Editing an antibody against NifT

The target is nitrogen fixation protein NifT from Pseudomonadota: MPEVILRRNAQGTLLCYVAKRDLEAAVVAMEHDAEDRWGGTLSLANGERFFIEPRSSRPALPVTLRANKV

The starting antibody Fv, with heavy (HC) and light (LC) chains each numbered sequentially, is: VH: QVQLVQSGAEVKKPGSSVKVSCKAFGGTFGKLFISWVRQAPGQGLEWMGRILAMFDLTNYAQKFQGRVTLIADKSTNTAYMELSSLRSEDTAVYYCAGAPSIKDSDYFEIWGQGTMVTVSS VL: DIQMTQSPSSLSASVGDRVTITCRASQGIDIDLAWYQQKPEKAPKSLIYAASSLQSGVPSRFSGSGSGTDFTLTISSLQPEDFATYYCQQTYDFPLTFGGGTKVEIK

Co-folded model of the target and the binder:
Amino acid sequence: MPEVILRRNAQGTLLCYVAKRDLEAAVVAMEHDAEDRWGGTLSLANGERFFIEPRSSRPALPVTLRANKV
Amino acid sequence: QVQLVQSGAEVKKPGSSVKVSCKAFGGTFGKLFISWVRQAPGQGLEWMGRILAMFDLTNYAQKFQGRVTLIADKSTNTAYMELSSLRSEDTAVYYCAGAPSIKDSDYFEIWGQGTMVTVSS
Amino acid sequence: DIQMTQSPSSLSASVGDRVTITCRASQGIDIDLAWYQQKPEKAPKSLIYAASSLQSGVPSRFSGSGSGTDFTLTISSLQPEDFATYYCQQTYDFPLTFGGGTKVEIK
């Protein structure tokens, strides 16, 4: 399963861990970040982008998500 | 080179709890995804959940939500599976399993030897 | 939940036979499919991951194929040590689920 883990560090920064690459980067943008729609394309500080299936509410963190590199 | 060694067989009464240990040798415990899989006598394999120690991140099969607790102890490189409110149908061999690399965490290259848990009055 | 349907549930074959075991997913799972071998009273052993990638140390007579919903495990020339039960497992989404198993008996 292609997966990423989203979490917040102690400073409140949203981080994305890409387990396949043992790599963590800050999330700099998310396509949908509203109360009633969350997800879509994630843009990371390292320049990579991932697609996560949009959902109707913001999940609790940390969370495991199926993600495809775009 | 990662090895998973489990605790010994247990006999339990209905309504009690069991805690099975899985000690990891070799590799980096924090980055190891450890799944728990059970097999009732003469039956197939059933995934119960997975833990990643570095984030204390668990994923449970809905069937076991509320009864199973997965724990990782980084100081001893040991994962634990605790199953509460035991019933006779929980009689099974319980395996811990995982991959030695950080890549695809959901296939099980490495398995513990299994722990038989018998639930009987 | 993704249901994995494995067939046949059992088979008997002779040493040297070509054996094929099938696994069907209830929805598309891309190539996120693993195969395991389990001998009596032993933990399962990984054979194949990502539908067709052979695990290190596994004999080349084992091969896997398929994508989407239909997958096969093939043993090109059955050996006496291949007496075992074989399971497929999807790795696409939680909960991770296994097929019901195929018991292979040597005639």

None of these binders has been made or tested; all structures and binding effects are predictions.

HC M54 grazes target Y17, and HC S105 hydrogen-bonds to target E3. Is a colleague right that HC M54K/S105H binds more poorly than the starting design, our first baseline? Yes, predicted binding is weaker. The variant has no reliable pose, and neither edit can be singled out.

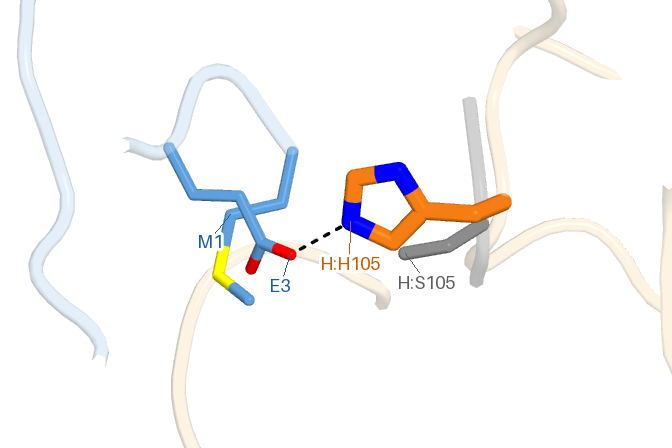
HC S105H near target M1 and E3, with the old side chain gray, the new one orange and target residues blue. The close-ups each come from a single predicted structure, whose polar contacts are dashed; the description keeps to bonds found in a majority of the models.

LC Y92 packs against and hydrogen-bonds to target R66, while LC D93 brushes target M1. Which way does LC Y92F/D93F shift affinity? Sharply downward, by prediction. Two polar groups disappear, which may matter near an arginine, but the pose is too uncertain to say.

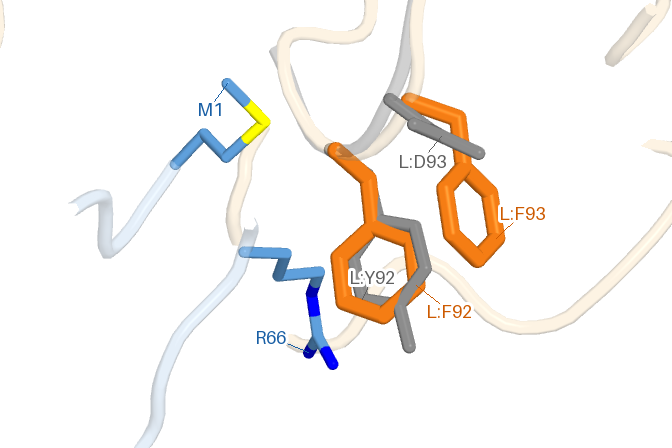
LC Y92F/D93F, laid onto the earlier design's pose, with target M1 and R66.

HC N59 lightly touches target T64, and HC D106 lies near the like-charged target E3. Does HC N59P/D106E leave affinity intact? No, predicted affinity drops steeply, and no dependable pose emerges. Proline could distort the backbone, or the longer acid could worsen repulsion.

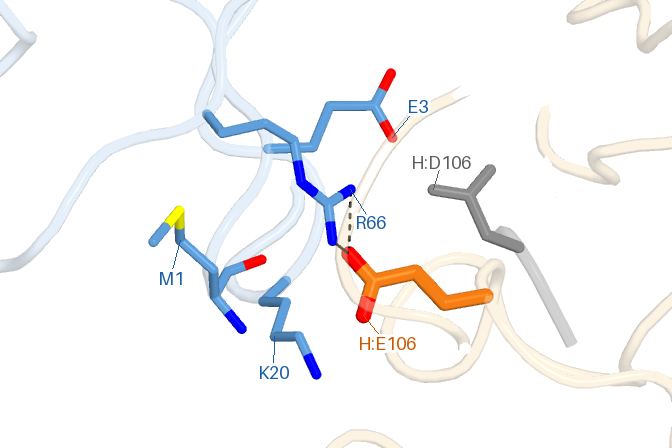
HC D106E with target M1, E3, K20 and R66.

HC I102 packs against target D22, while LC L96 makes no lasting contact. Would HC I102V with LC L96Y lose grip? No, the modelled grip tightens, and this variant becomes the baseline. The valine rests on target A19 as well as D22, and the tyrosine just reaches M1 and E3. HC L57 also gains target V63, and HC D106 forms a salt bridge with target K20. A smaller side chain beside a larger one may seat the antibody better, though their contributions are not separated.

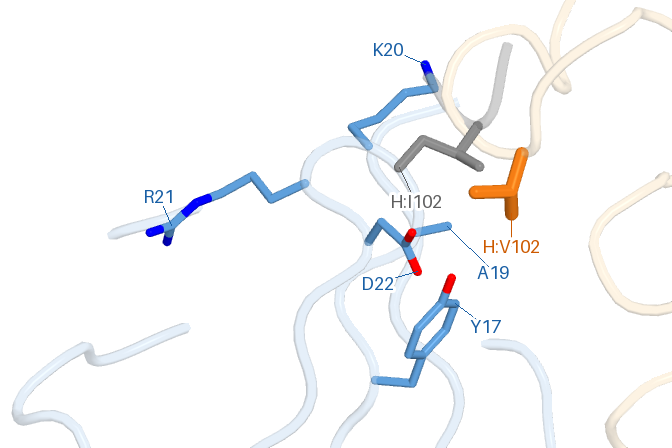
HC I102V with target Y17, A19, K20, R21 and D22.

HC L52 skims target I5. Does HC L52F bind more poorly than the baseline, as a colleague suspects? No, predicted binding is comparable, and leucine stays. The ring packs against target I5 and Y17, so there seems to be room here but little reward for filling it.

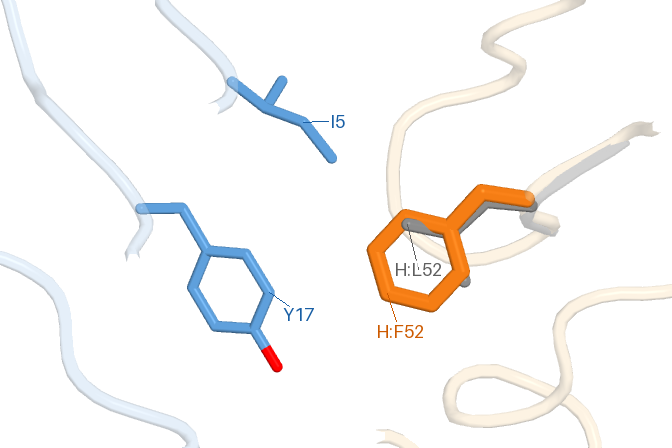
HC L52F with target I5 and Y17.

HC S105 now only brushes target E3 and K20. In which direction does HC S105H alone move affinity? Predicted affinity rises greatly, making this the new baseline. Histidine hydrogen-bonds to target E3, although LC D32 loses a salt bridge with target R66. Its longer reach probably suits the carboxylate. This casts suspicion on HC M54K in the first variant, though the background has since changed.

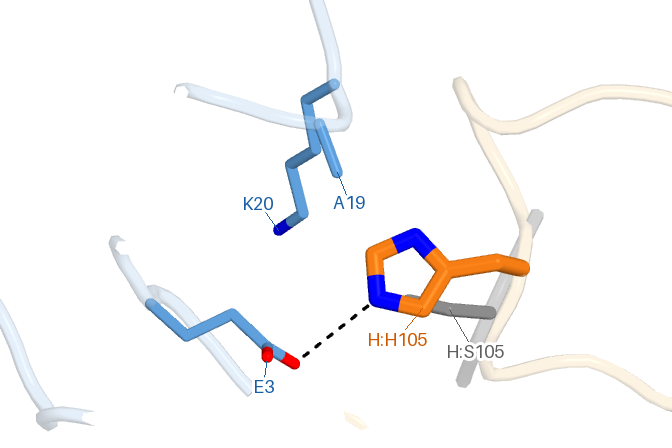
HC S105H with target E3, A19 and K20.

HC K31 packs against target D22 and forms a salt bridge with it. Does affinity survive HC K31L? No, the computed drop is large. Leucine keeps the packing but cannot pair with the acid, and HC F33 loses target I5. The positive charge seems to be what counts.

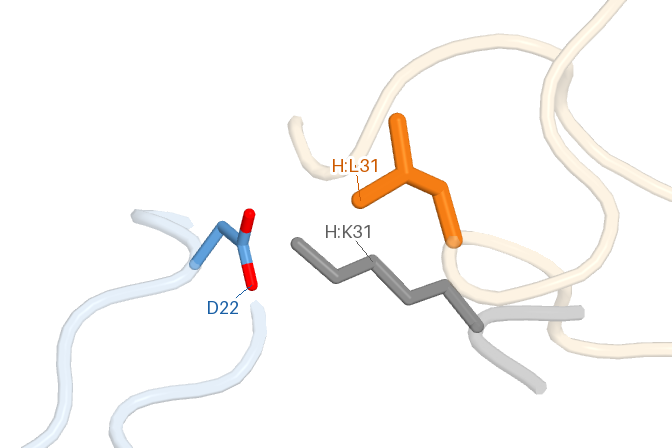
HC K31L with target D22.

LC Y96 now rests against target M1. Would LC Y96N loosen the hold? Yes, the predicted hold weakens. Asparagine makes no stable contact, and new packing of HC H105 on target E3 does not compensate. A large ring probably reaches the methionine where a short amide cannot.

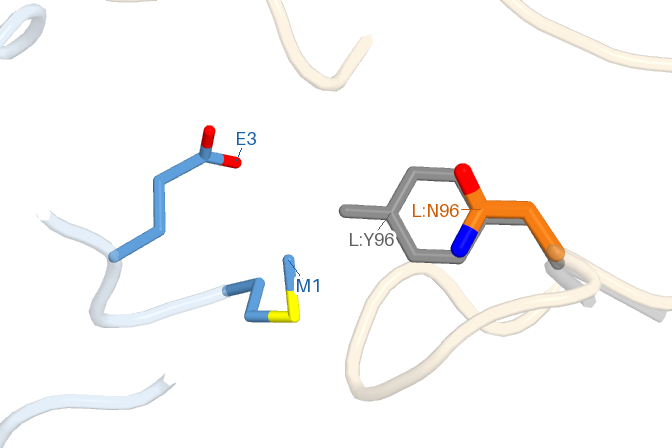
LC Y96N with target M1 and E3.

HC F33 covers target I5 and A19, and LC T91 shares a backbone hydrogen bond with target M1. A colleague expects HC F33H with LC T91S to bind more poorly; is that so? Yes, much more poorly in the prediction, with no trustworthy pose. A polar ring may suit this hydrophobic patch badly, but the serine could also contribute.

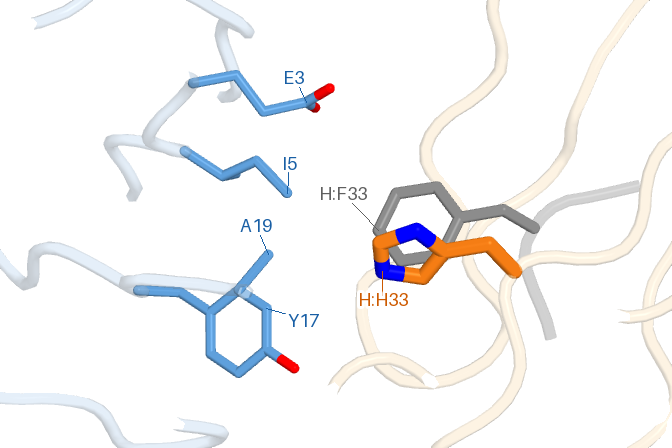
HC F33H with target E3, I5, Y17 and A19.

HC L57 nestles against target I5, P62 and V63. Where does HC L57M take affinity? Far downward, by prediction. Methionine keeps those contacts and adds T64, yet HC F33 loses target I5. The longer chain may disturb the shared packing around I5, so touching more residues need not help.

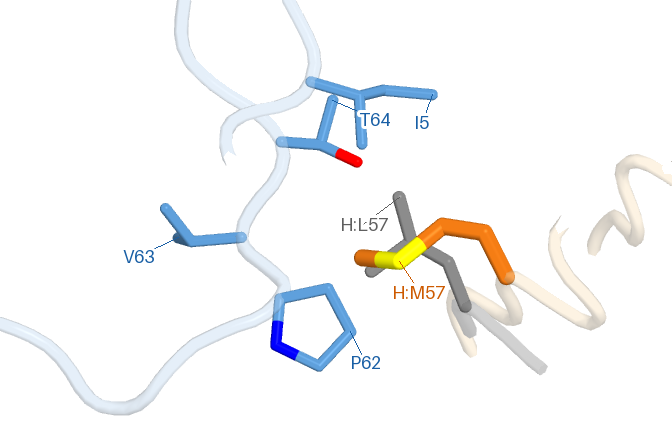
HC L57M with target I5, P62, V63 and T64.

LC F94 packs against target M1 and T64. Is affinity preserved with LC F94P? No, predicted affinity falls heavily. Proline merely grazes target E3, HC F33 leaves target I5 and A19, and HC N59 loses its hydrogen bond to target T64. New contacts, including a salt bridge from LC D93 to target R66, do not make up for this. The ring probably helps position both chains.

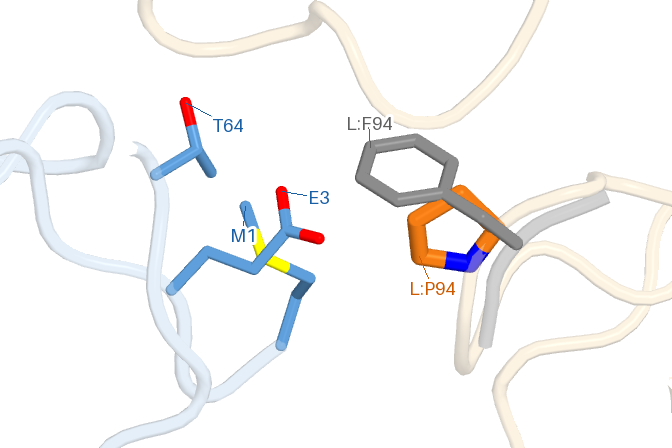
LC F94P with target M1, E3 and T64.

HC M54 now packs against target Y17, and HC N59 hydrogen-bonds to target T64. Would HC M54W/N59H lose grip? Yes, the modelled grip loosens greatly. Tryptophan finds no lasting contact, and histidine packs on T64 without the hydrogen bond. HC F33, HC L57 and LC F94 also lose packing, suggesting that added bulk at either position unsettles the fit.

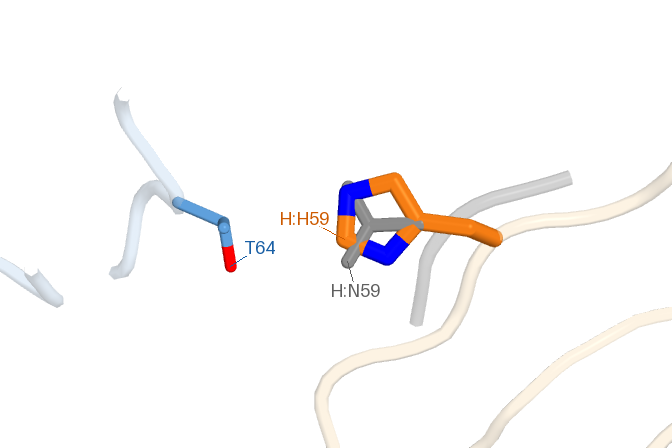
HC N59H with target T64.

LC D32 brushes target M1 and P2, and LC D93 brushes target M1 and R66. Is a colleague right that LC D32I/D93V binds more poorly? Yes, predicted binding is far weaker. Isoleucine only grazes R66, and valine has no stable contact. Contacts shift across the heavy chain too: HC D106 pairs with target R66, while target A19, V63 and T64 lose partners. One or both acids may help orient the antibody near R66.

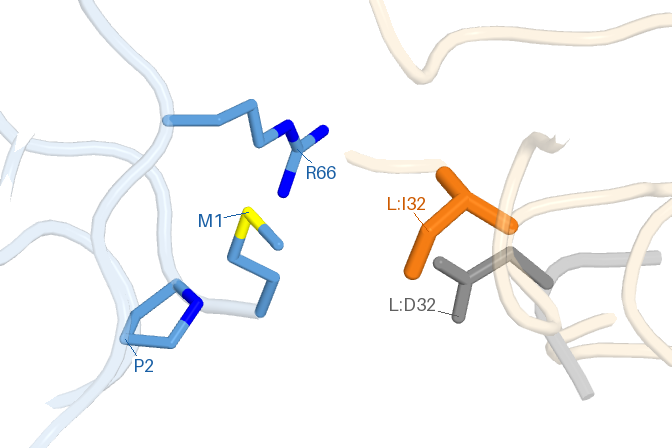
LC D32I with target M1, P2 and R66.

HC N59 still hydrogen-bonds to target T64. Which way does HC N59H alone shift affinity? Steeply downward, according to the prediction. Histidine keeps the bond and adds packing on T64, so the contacts do not explain the loss. The earlier pairing with HC M54W could therefore have suffered from this edit alone.

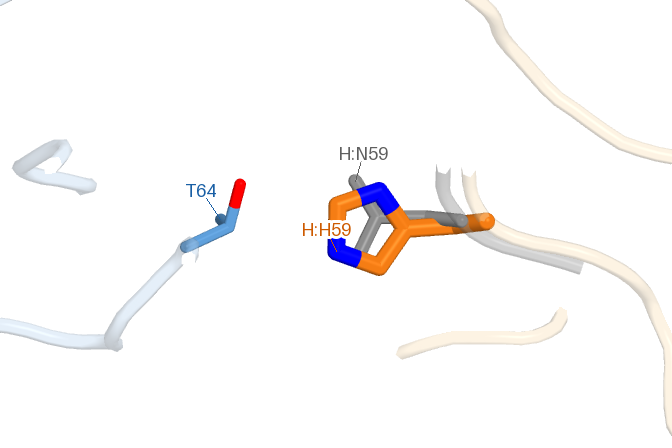
HC N59H with target T64.

HC R50 forms a salt bridge with target E3. Does HC R50K leave affinity intact? No, predicted affinity drops sharply. The bridge persists, but HC F33 loses target I5, HC L57 loses target V63, and LC T91 loses its backbone bond to target M1. Arginine's broad, flat tip may set a geometry that charge alone cannot.

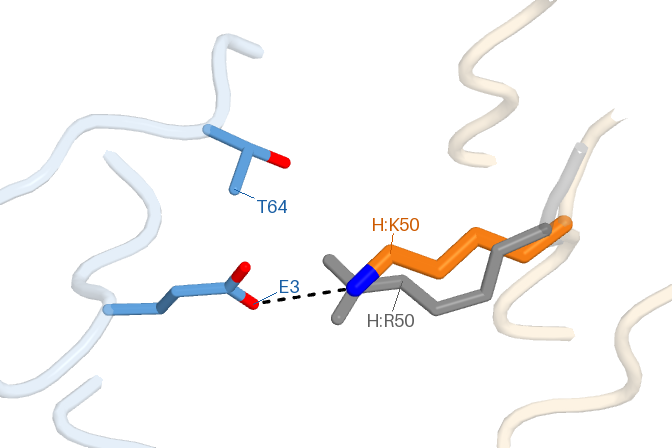
HC R50K with target E3 and T64.

HC F33 lies on target I5 and A19, and LC T91 bonds to the backbone of target M1. Would HC F33V with LC T91S slacken the grip? Yes, the computed grip is much looser. Valine makes no sustained contact, and serine only skims M1, though HC L52 now packs on target I5. Valine is probably too short, but both F33 variants include LC T91S, so the cause remains open.

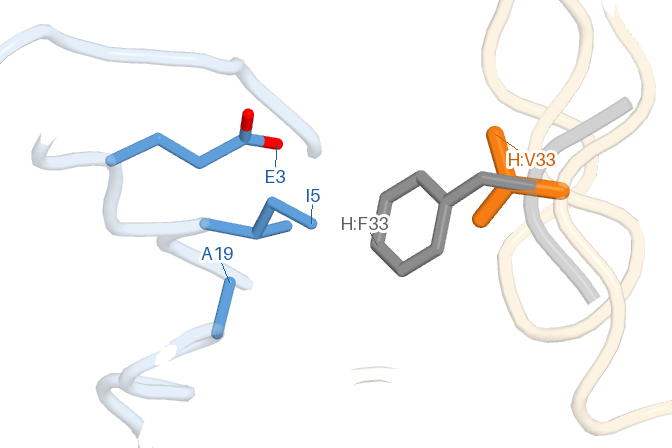
HC F33V with target E3, I5 and A19.

The best design carries HC I102V/S105H and LC L96Y. It has a confidently modelled interface and is predicted to bind far better than the start: VH: QVQLVQSGAEVKKPGSSVKVSCKAFGGTFGKLFISWVRQAPGQGLEWMGRILAMFDLTNYAQKFQGRVTLIADKSTNTAYMELSSLRSEDTAVYYCAGAPSVKDHDYFEIWGQGTMVTVSS VL: DIQMTQSPSSLSASVGDRVTITCRASQGIDIDLAWYQQKPEKAPKSLIYAASSLQSGVPSRFSGSGSGTDFTLTISSLQPEDFATYYCQQTYDFPYTFGGGTKVEIK

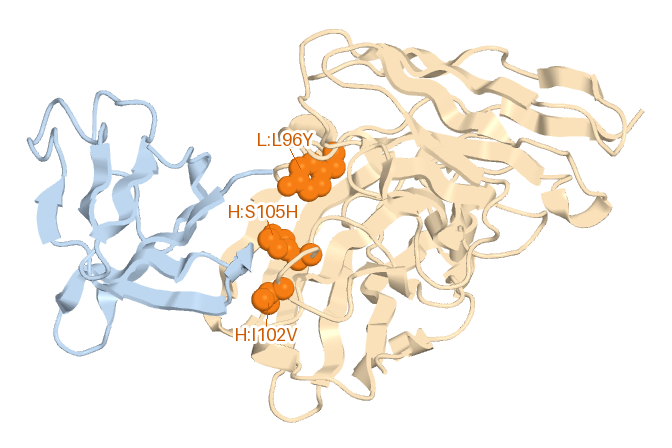
The final complex, with the target pale blue, the binder pale orange and the changed side chains as orange spheres.

Against NifT, the predictions favor specific partners for the target's acids: arginine at HC 50 and histidine at HC 105 for E3, and lysine at HC 31 for D22. The target surface formed by I5, Y17, A19, P62 and V63 is met by hydrophobic side chains, namely HC F33, M54, F55, L57 and V102, though F55 was never varied. Target M1 favors aromatic rings at LC 94 and 96 and bonds to the backbone of LC T91. Target T64 favors asparagine at HC 59, and target R66 packs against LC Y92.

The predictions discourage shrinking the rings around target M1, removing the charge facing target D22, or making the aspartates at LC 32 and 93 both hydrophobic. Even mild swaps such as HC R50K and HC L57M are disfavored, apparently because they keep their own contacts while disturbing those of their neighbors.